# Fitting a helical minibinder to a pentatricopeptide repeat protein

How do you cover a surface that is greasy in one place and charged in the next? That is the problem posed by our target, a pentatricopeptide repeat-containing protein from Thalictrum thalictroides. Its site mixes leucines and phenylalanines with polar, acidic and basic side chains, and a binder has to accommodate them all.

Here is the target: MDGLCKNDRFAEAIELYNLLEKNGLEANIVIYNIILDGMCKTRKLFEAKELFYNLSTKDLQPDTRTYNIMIKGHCKEGMLGDAQELFHEMEDKNVAPDDFTFNILVLGFLLQGNDTDKAMHILRTMIERGFSPFAETLSELFNLHSTGGPNYEHIKTFLNLFPEG

And here is our starting minibinder, 70 residues long: MSRAERRRRRRRAVRALRREQAEEVKPLLRRFRRPLNSDDPEERAAAFAYLRRAMHKINARFQRRLAEVE

The two are predicted to dock like this:
């Protein structure tokens, strides 16, 4: 059901984009975000990257949602280095990461990279900046580890970041 | 209501659901900090198992509520 609903929005956004282009009108960042999201979800990451980096030629500035879409798309394709480069790019351009940004990266390194050390570093940074991990993120972290397993000490260290109430 | 207004309302609803989730998660992490660091391996295992189940339940509830917003 979710996939069908998302595809309908994507197809609608493509139709609107084509209509605006035919009439010499410019789409806004909201329309581009829907298109980028649809491209990433349908495994068209190369096309999404081309559109993303052409936004500046249209006097459109990517916002936090734009970067989150692109970062998530790269994580889903296992391109974690590129996802980190996008994160650094958003900061260099003074586009503030949010809780979605950090949770997407943590999940990416847990699920695609199987890189607990990197995931824990990002998680620590998220907490230090005042953001909270999603239950989904923590569920996956705890699912990948067991008491006494190789990464159990990371979970203990992570929990020490939360002050006693 | 315009498409832009509908999207903004959906985003605010999702943000509110995430805020509620964070307020549910934080006290669990605080409460189980000490038991997870216990010298007793049975206490550590019980704390870990409880946290895993709690995070799964919280996420499942969030996903159901998210589907209602969409």

Every structure and every effect on binding here comes from computation, with no experiment behind it. We compare each variant with the baseline, meaning the best design so far, and all swaps are in the binder.

## Lys26Arg

We alter the binder by Lys26Arg, and its predicted grip on the target stays about as it was. The lysine, on the binder's first helix, only grazes the target's Ser132, and arginine does the same. With charge and contact unchanged, we keep the starting design.

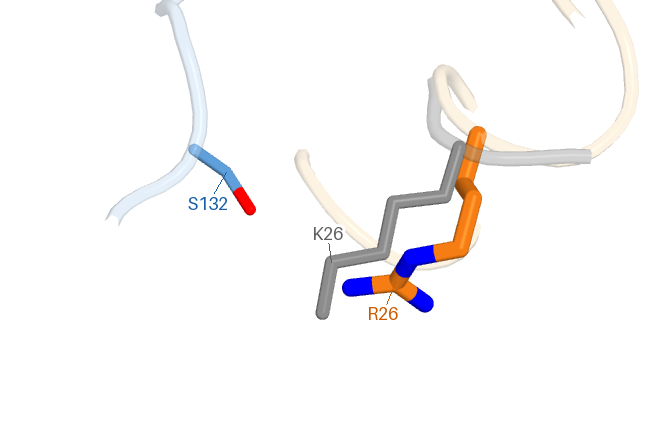
Lys26Arg beside the target's Ser132, with the old side chain in gray, the new one in orange and the target in blue. These views use one predicted model apiece and draw its polar contacts as dashes; a bond that most other predictions lack is treated as absent in the text.

## Arg3Ile, Gln21Glu, Val25Ile and Lys26Arg

For the variant with Arg3Ile, Gln21Glu, Val25Ile and Lys26Arg, we'd expect stronger binding than the baseline's. All four lie on the first helix. Where Arg3 hardly reaches the target's Glu12, isoleucine rests against both Glu12 and Ile31. Ile25 settles onto the target's Ala135 and Leu138, which valine only brushes. Glu21 keeps glutamine's hydrogen bond to the target's Ala135 backbone and adds contact with Phe134, while the binder's Arg26 remains peripheral.

Better nonpolar packing is a plausible reason, though we can't credit any one swap. All four go into the new baseline.

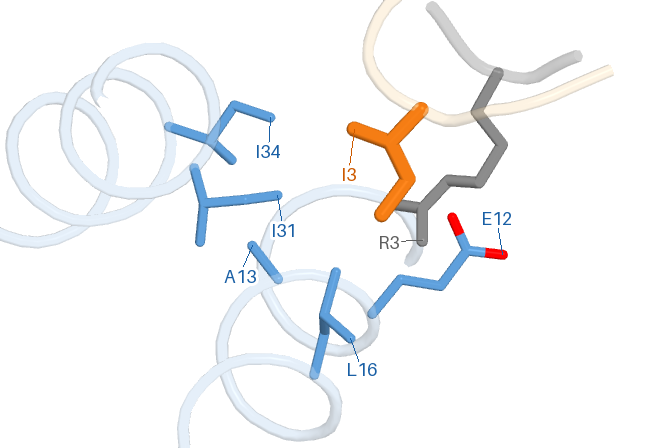
Arg3Ile among the target's Glu12, Ala13, Leu16, Ile31 and Ile34.

## Ile58Trp

We examine binding for the Ile58Trp variant, and the prediction is a large loss relative to the baseline. Ile58, on the binder's second helix, sits against the target's Ala135. Tryptophan, for all its size, scarcely touches that alanine. Its broad, rigid ring probably can't fit where the smaller branched chain does. Isoleucine stays.

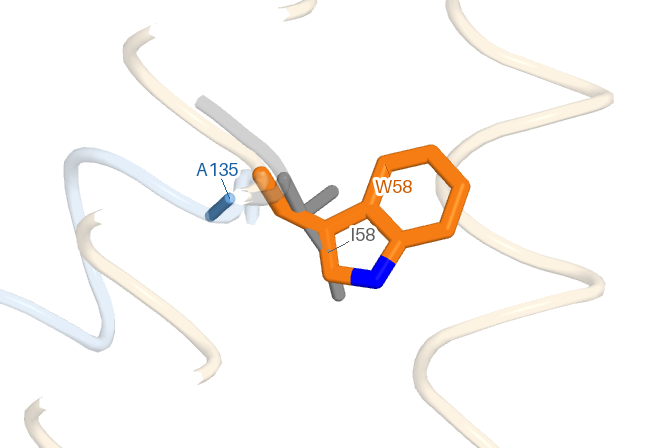
Ile58Trp next to the target's Ala135.

## Arg33Met

If the binder takes on Arg33Met, its engagement with the target is predicted to be preserved. This first-helix arginine makes a salt bridge with the target's Glu164 and a hydrogen bond to the backbone of Phe162. Methionine instead lies against the target's Leu159, Phe162 and Pro163. Polar contacts seem to be traded for nonpolar ones of similar worth, and the baseline stands.

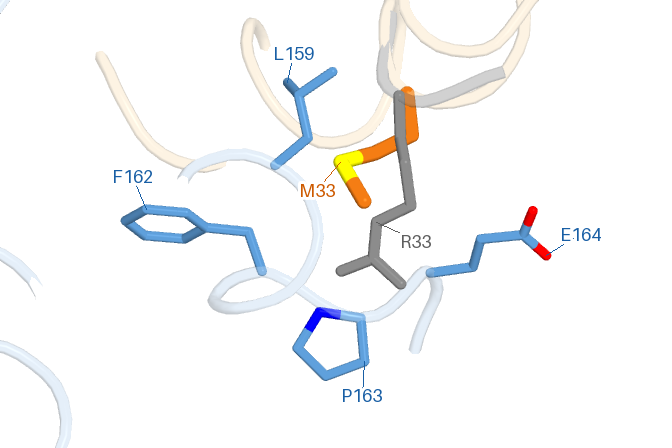
Arg33Met with the target's Leu159, Phe162, Pro163 and Glu164.

## Arg18Lys, Ala22Tyr, Arg26Gln and Leu29Met

We alter the first helix by Arg18Lys, Ala22Tyr, Arg26Gln and Leu29Met, and the modelled grip loosens greatly. The binder now sits differently on the target. Position 18 moves from the target's Phe134 to Tyr152, Tyr22 meets the target's Leu144 and Pro150, and Gln26 has no lasting partner.

In the baseline, Leu29 nestles among the target's Leu138, Phe142, Phe158, Leu159 and Phe162, whereas methionine reaches only Leu138 and Leu144. Leaving that hydrophobic cluster may be costly, but with the whole binder displaced we can't single out a swap. None is kept.

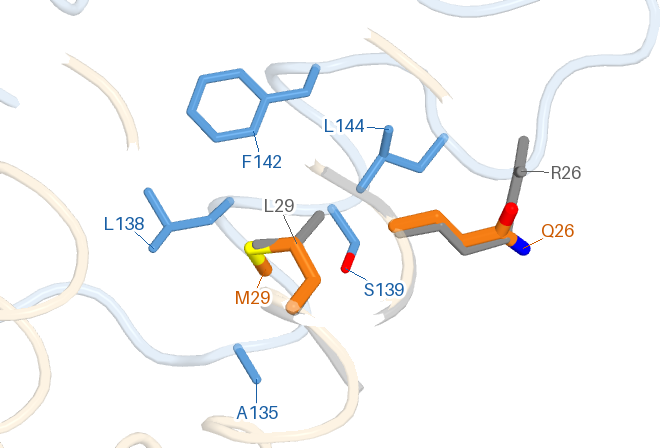
Leu29Met and Arg26Gln, with the old binder laid onto the new pose, near the target's Leu138, Phe142 and Leu144.

## Arg18Phe

For the Arg18Phe variant, we'd expect binding to be much weaker than the baseline's. The arginine lies against the target's Phe134. Phenylalanine keeps that contact and adds the target's Asp99 and Ser132, although the binder's Glu21 loses touch with Phe134.

These contacts don't readily explain so large a drop. Perhaps a flexible, positive side chain suits a spot near an aspartate better than a nonpolar ring does. We keep arginine.

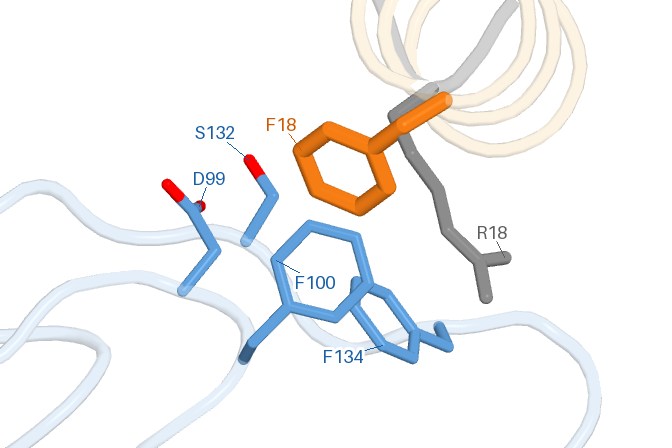
Arg18Phe among the target's Asp99, Phe100, Ser132 and Phe134.

## Arg30Ile, Leu51Asp, Met55Leu and Glu70Ala

We examine Arg30Ile, Leu51Asp, Met55Leu and Glu70Ala together, and the computed result is a large loss of binding. Position 30 still touches the target's Gly165, and position 55 still meets the target's Ala135, Leu138, Ser139 and Phe142. The binder's terminal residue gives up only a faint contact with the target's Arg9.

The conspicuous change is on the second helix, where Leu51 leans on the target's Phe142 and aspartate finds no steady partner. A carboxylate is a poor cover for an aromatic ring, so this swap is the likeliest cause, though it isn't tested alone. The baseline is unchanged.

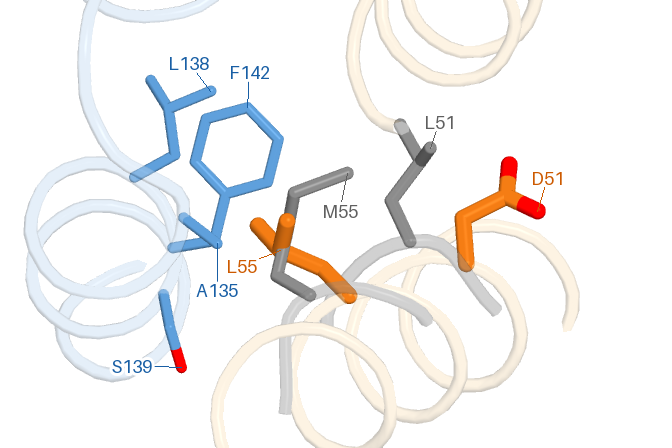
Met55Leu and Leu51Asp with the target's Ala135, Leu138, Ser139 and Phe142.

## His56Asn

If the binder takes on His56Asn, we predict enhanced engagement with the target. Histidine, on the second helix, only skims the target's Ser139. Asparagine hydrogen-bonds to both Ser139 and Asn143, one turn apart on a target helix. Its compact amide can donate and accept hydrogen bonds, which probably suits this polar pair. The swap joins the baseline.

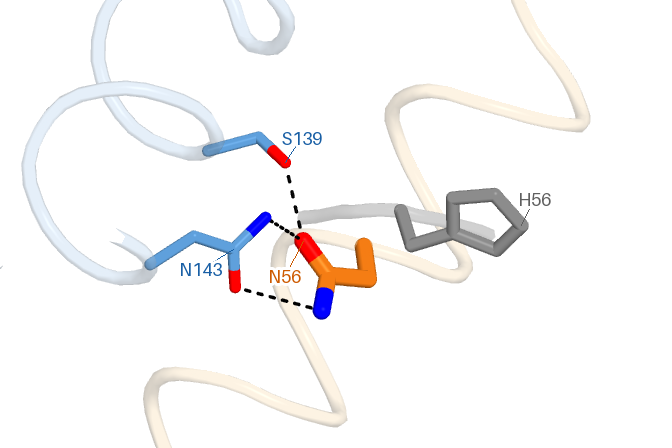
His56Asn beside the target's Ser139 and Asn143.

## Arg18Phe, Arg33Ile, Arg44Gln and Gln63Lys

The binder is altered by Arg18Phe, Arg33Ile, Arg44Gln and Gln63Lys, and its predicted grip is much looser. Phe18 touches the target's Phe100 as well as Phe134. Ile33 forfeits arginine's hydrogen bond to the target's Asn160 backbone and its salt bridge with Glu164. On the second helix, Gln44 stays against the target's Tyr152, and Lys63 replaces a hydrogen bond to the target's Glu136 with a salt bridge.

Arg18Phe is already damaging on its own, so it may account for much of this. We carry none of these forward.

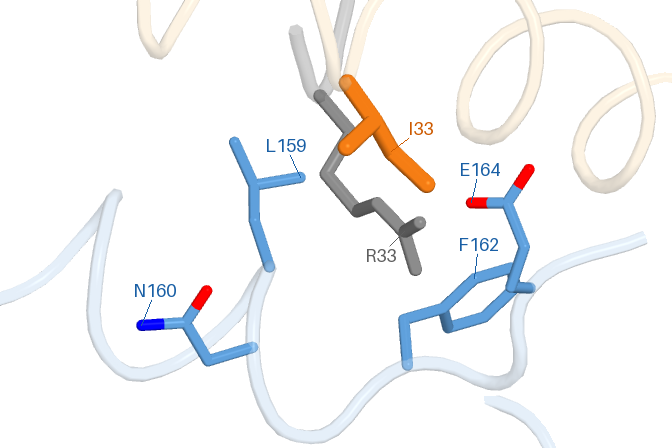
Arg33Ile with the target's Leu159, Asn160, Phe162 and Glu164.

## Arg6Lys, Arg18Asn, Ala45Asp and Arg52Lys

For the variant with Arg6Lys, Arg18Asn, Ala45Asp and Arg52Lys, we'd expect far weaker binding than the baseline's. Position 6 loses its salt bridge with the target's Glu12, and position 45 loses a slight contact with the target's Thr147. Asn18 still meets the target's Phe134, though the binder's Glu21 no longer does. Lys52, like arginine, lies against the target's Phe142 and Asn143.

Again a large drop accompanies the removal of Arg18, which is suggestive but doesn't clear the other swaps. The baseline holds.

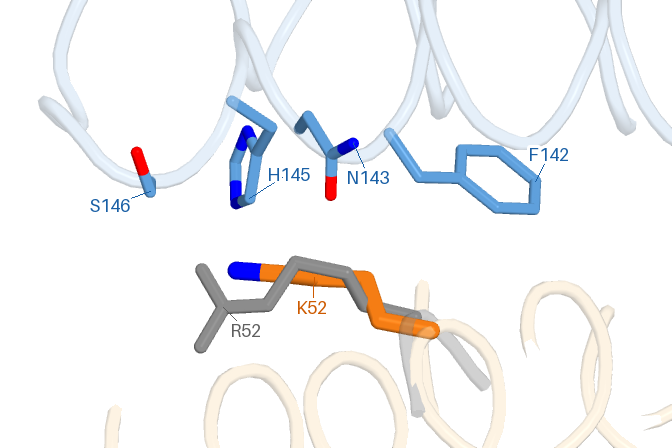
Arg52Lys near the target's Phe142, Asn143, His145 and Ser146.

## Ile25Met, Leu29Asn, Arg33Glu and Asn56Tyr

When we examine Ile25Met, Leu29Asn, Arg33Glu and Asn56Tyr together, the result is a large predicted loss of binding. This variant can't be placed reliably on the target, so we can reason only from the old contacts.

Ile25 normally covers the target's Phe134 and Ala135, where methionine may fit differently. Asn29 would put a polar amide against the target's Leu138, Leu159 and Phe162. Glu33 would face a like charge in the target's Glu164, and Tyr56 might be too bulky to keep the hydrogen bonds to the target's Ser139 and Asn143. Any of these could contribute, and we keep none.

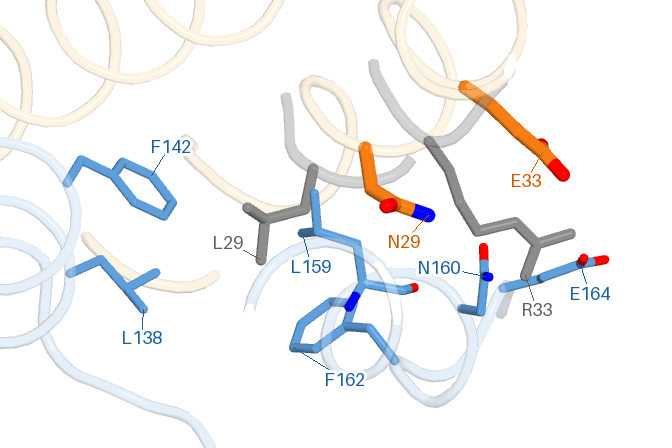
Leu29Asn and Arg33Glu, with the variant laid onto the earlier design's pose, near the target's Leu138, Leu159, Phe162 and Glu164.

## Arg44Ser

If the binder takes on Arg44Ser, its modelled engagement is about the same. Arginine rests on the target's Tyr152 but also sits near the positive Lys156, and serine hardly reaches either. Lost packing and relieved repulsion may roughly cancel. Arg44 remains in the baseline.

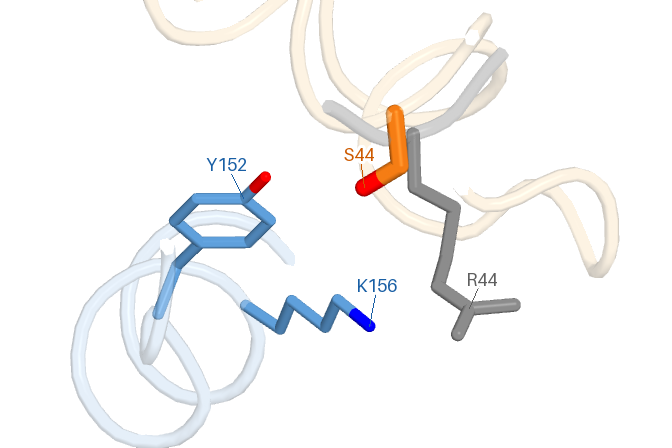
Arg44Ser beside the target's Tyr152 and Lys156.

## Arg6Asn

We alter the binder by Arg6Asn, and its predicted grip is essentially unchanged. The salt bridge to the target's Glu12 disappears, and asparagine finds nothing stable in its place. This pair, near the start of the first helix, may be worth little because water competes well for both charges. We stay with the baseline.

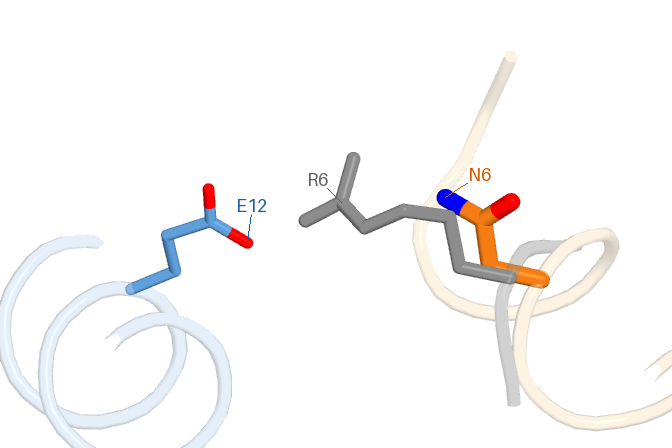
Arg6Asn and the target's Glu12.

## Arg33Val

For the Arg33Val variant, we'd expect binding on par with the baseline's. Valine keeps contact with the target's Leu159 while giving up the hydrogen bond to Asn160 and the salt bridge with Glu164. As with methionine earlier, a nonpolar contact appears to serve about as well as arginine's polar ones. The swap isn't carried forward.

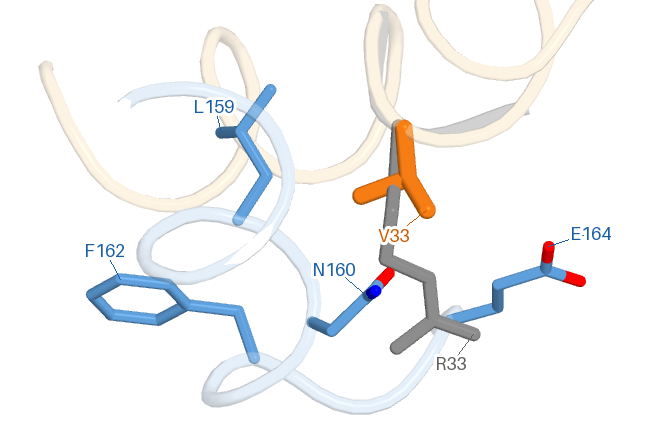
Arg33Val with the target's Leu159, Asn160, Phe162 and Glu164.

## Arg26Tyr

We examine binding for the Arg26Tyr variant, and the computed result is parity with the baseline. Arginine now lies against the target's Phe162. Tyrosine keeps that contact and adds a hydrogen bond to the target's Ser132, while the binder's Arg30 loses one to the backbone of the target's Gly165. The new bond may do little more than replace one with water. Arg26 stays.

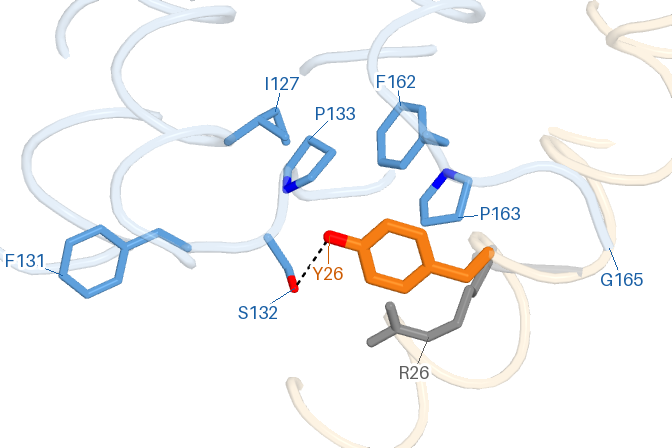
Arg26Tyr among target residues including Ser132, Pro133, Phe162 and Gly165.

## Arg7Asp

If the binder takes on Arg7Asp, its engagement with the target is expected to be enhanced. Arg7, on the first helix, touches the target's Ile34 but brings a positive charge close to the target's Arg9 and Arg65. Aspartate removes that conflict and sits against the target's Val30 and Ile34. No new salt bridge appears, so the likely benefit is a better charge match with this basic patch. We keep the swap.

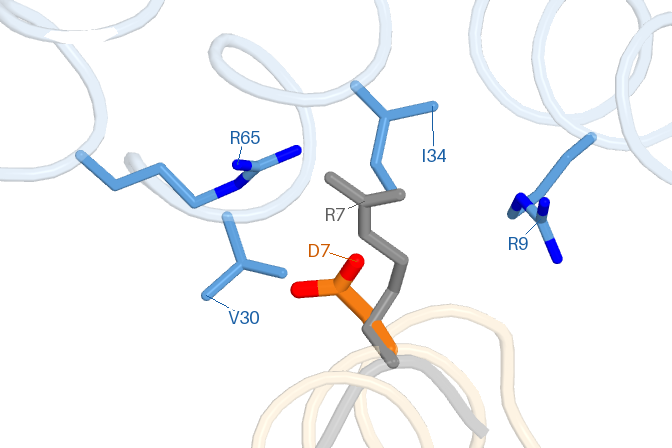
Arg7Asp among the target's Arg9, Val30, Ile34 and Arg65.

## What this target wants from a binder

The best design overall carries Arg3Ile, Arg7Asp, Gln21Glu, Val25Ile, Lys26Arg and His56Asn. It is predicted to bind far better than the start, and its interface is modelled with confidence.

Here is its sequence: MSIAERDRRRRRAVRALRREEAEEIRPLLRRFRRPLNSDDPEERAAAFAYLRRAMNKINARFQRRLAEVE

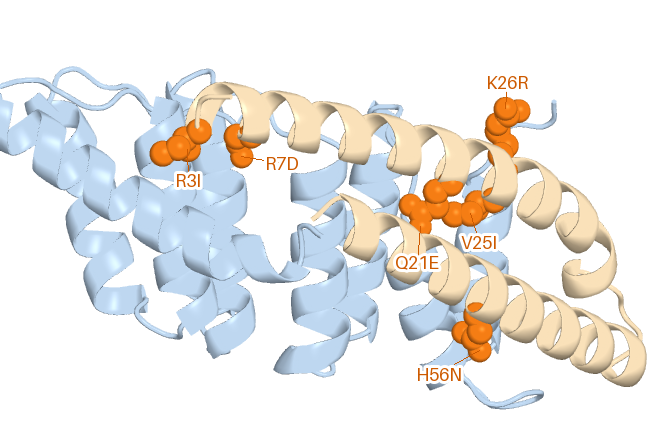
The whole final complex, with the target in pale blue, the binder in pale orange and the side chains that differ from the start as orange spheres.

The predictions favor a hydrophobic core. The binder's Leu29 fills the cluster formed by the target's Leu138, Phe158, Leu159 and Phe162. Its Phe48, Leu51 and Met55 surround the target's Phe142, and its Ile25 and Ile58 cover the target's Ala135. Isoleucine at position 3 adds a separate contact with the target's Leu16 and Ile31, although it arrives with Glu21, Ile25 and Arg26, and its own share is unknown.

Around that core, they favor a small amide at binder position 56 for the target's Ser139 and Asn143, aspartate over arginine at position 7 near the target's Arg9 and Arg65, and arginine at position 18 against the target's Phe100 and Phe134. Binder positions 6, 26, 33 and 44 tolerate the single swaps tried, even when a salt bridge is lost.

They argue against tryptophan at position 58 and against replacing Arg18, most clearly with phenylalanine. Less directly, since those swaps come only in groups, they also argue against polar or charged side chains in place of the binder's Leu29 and Leu51.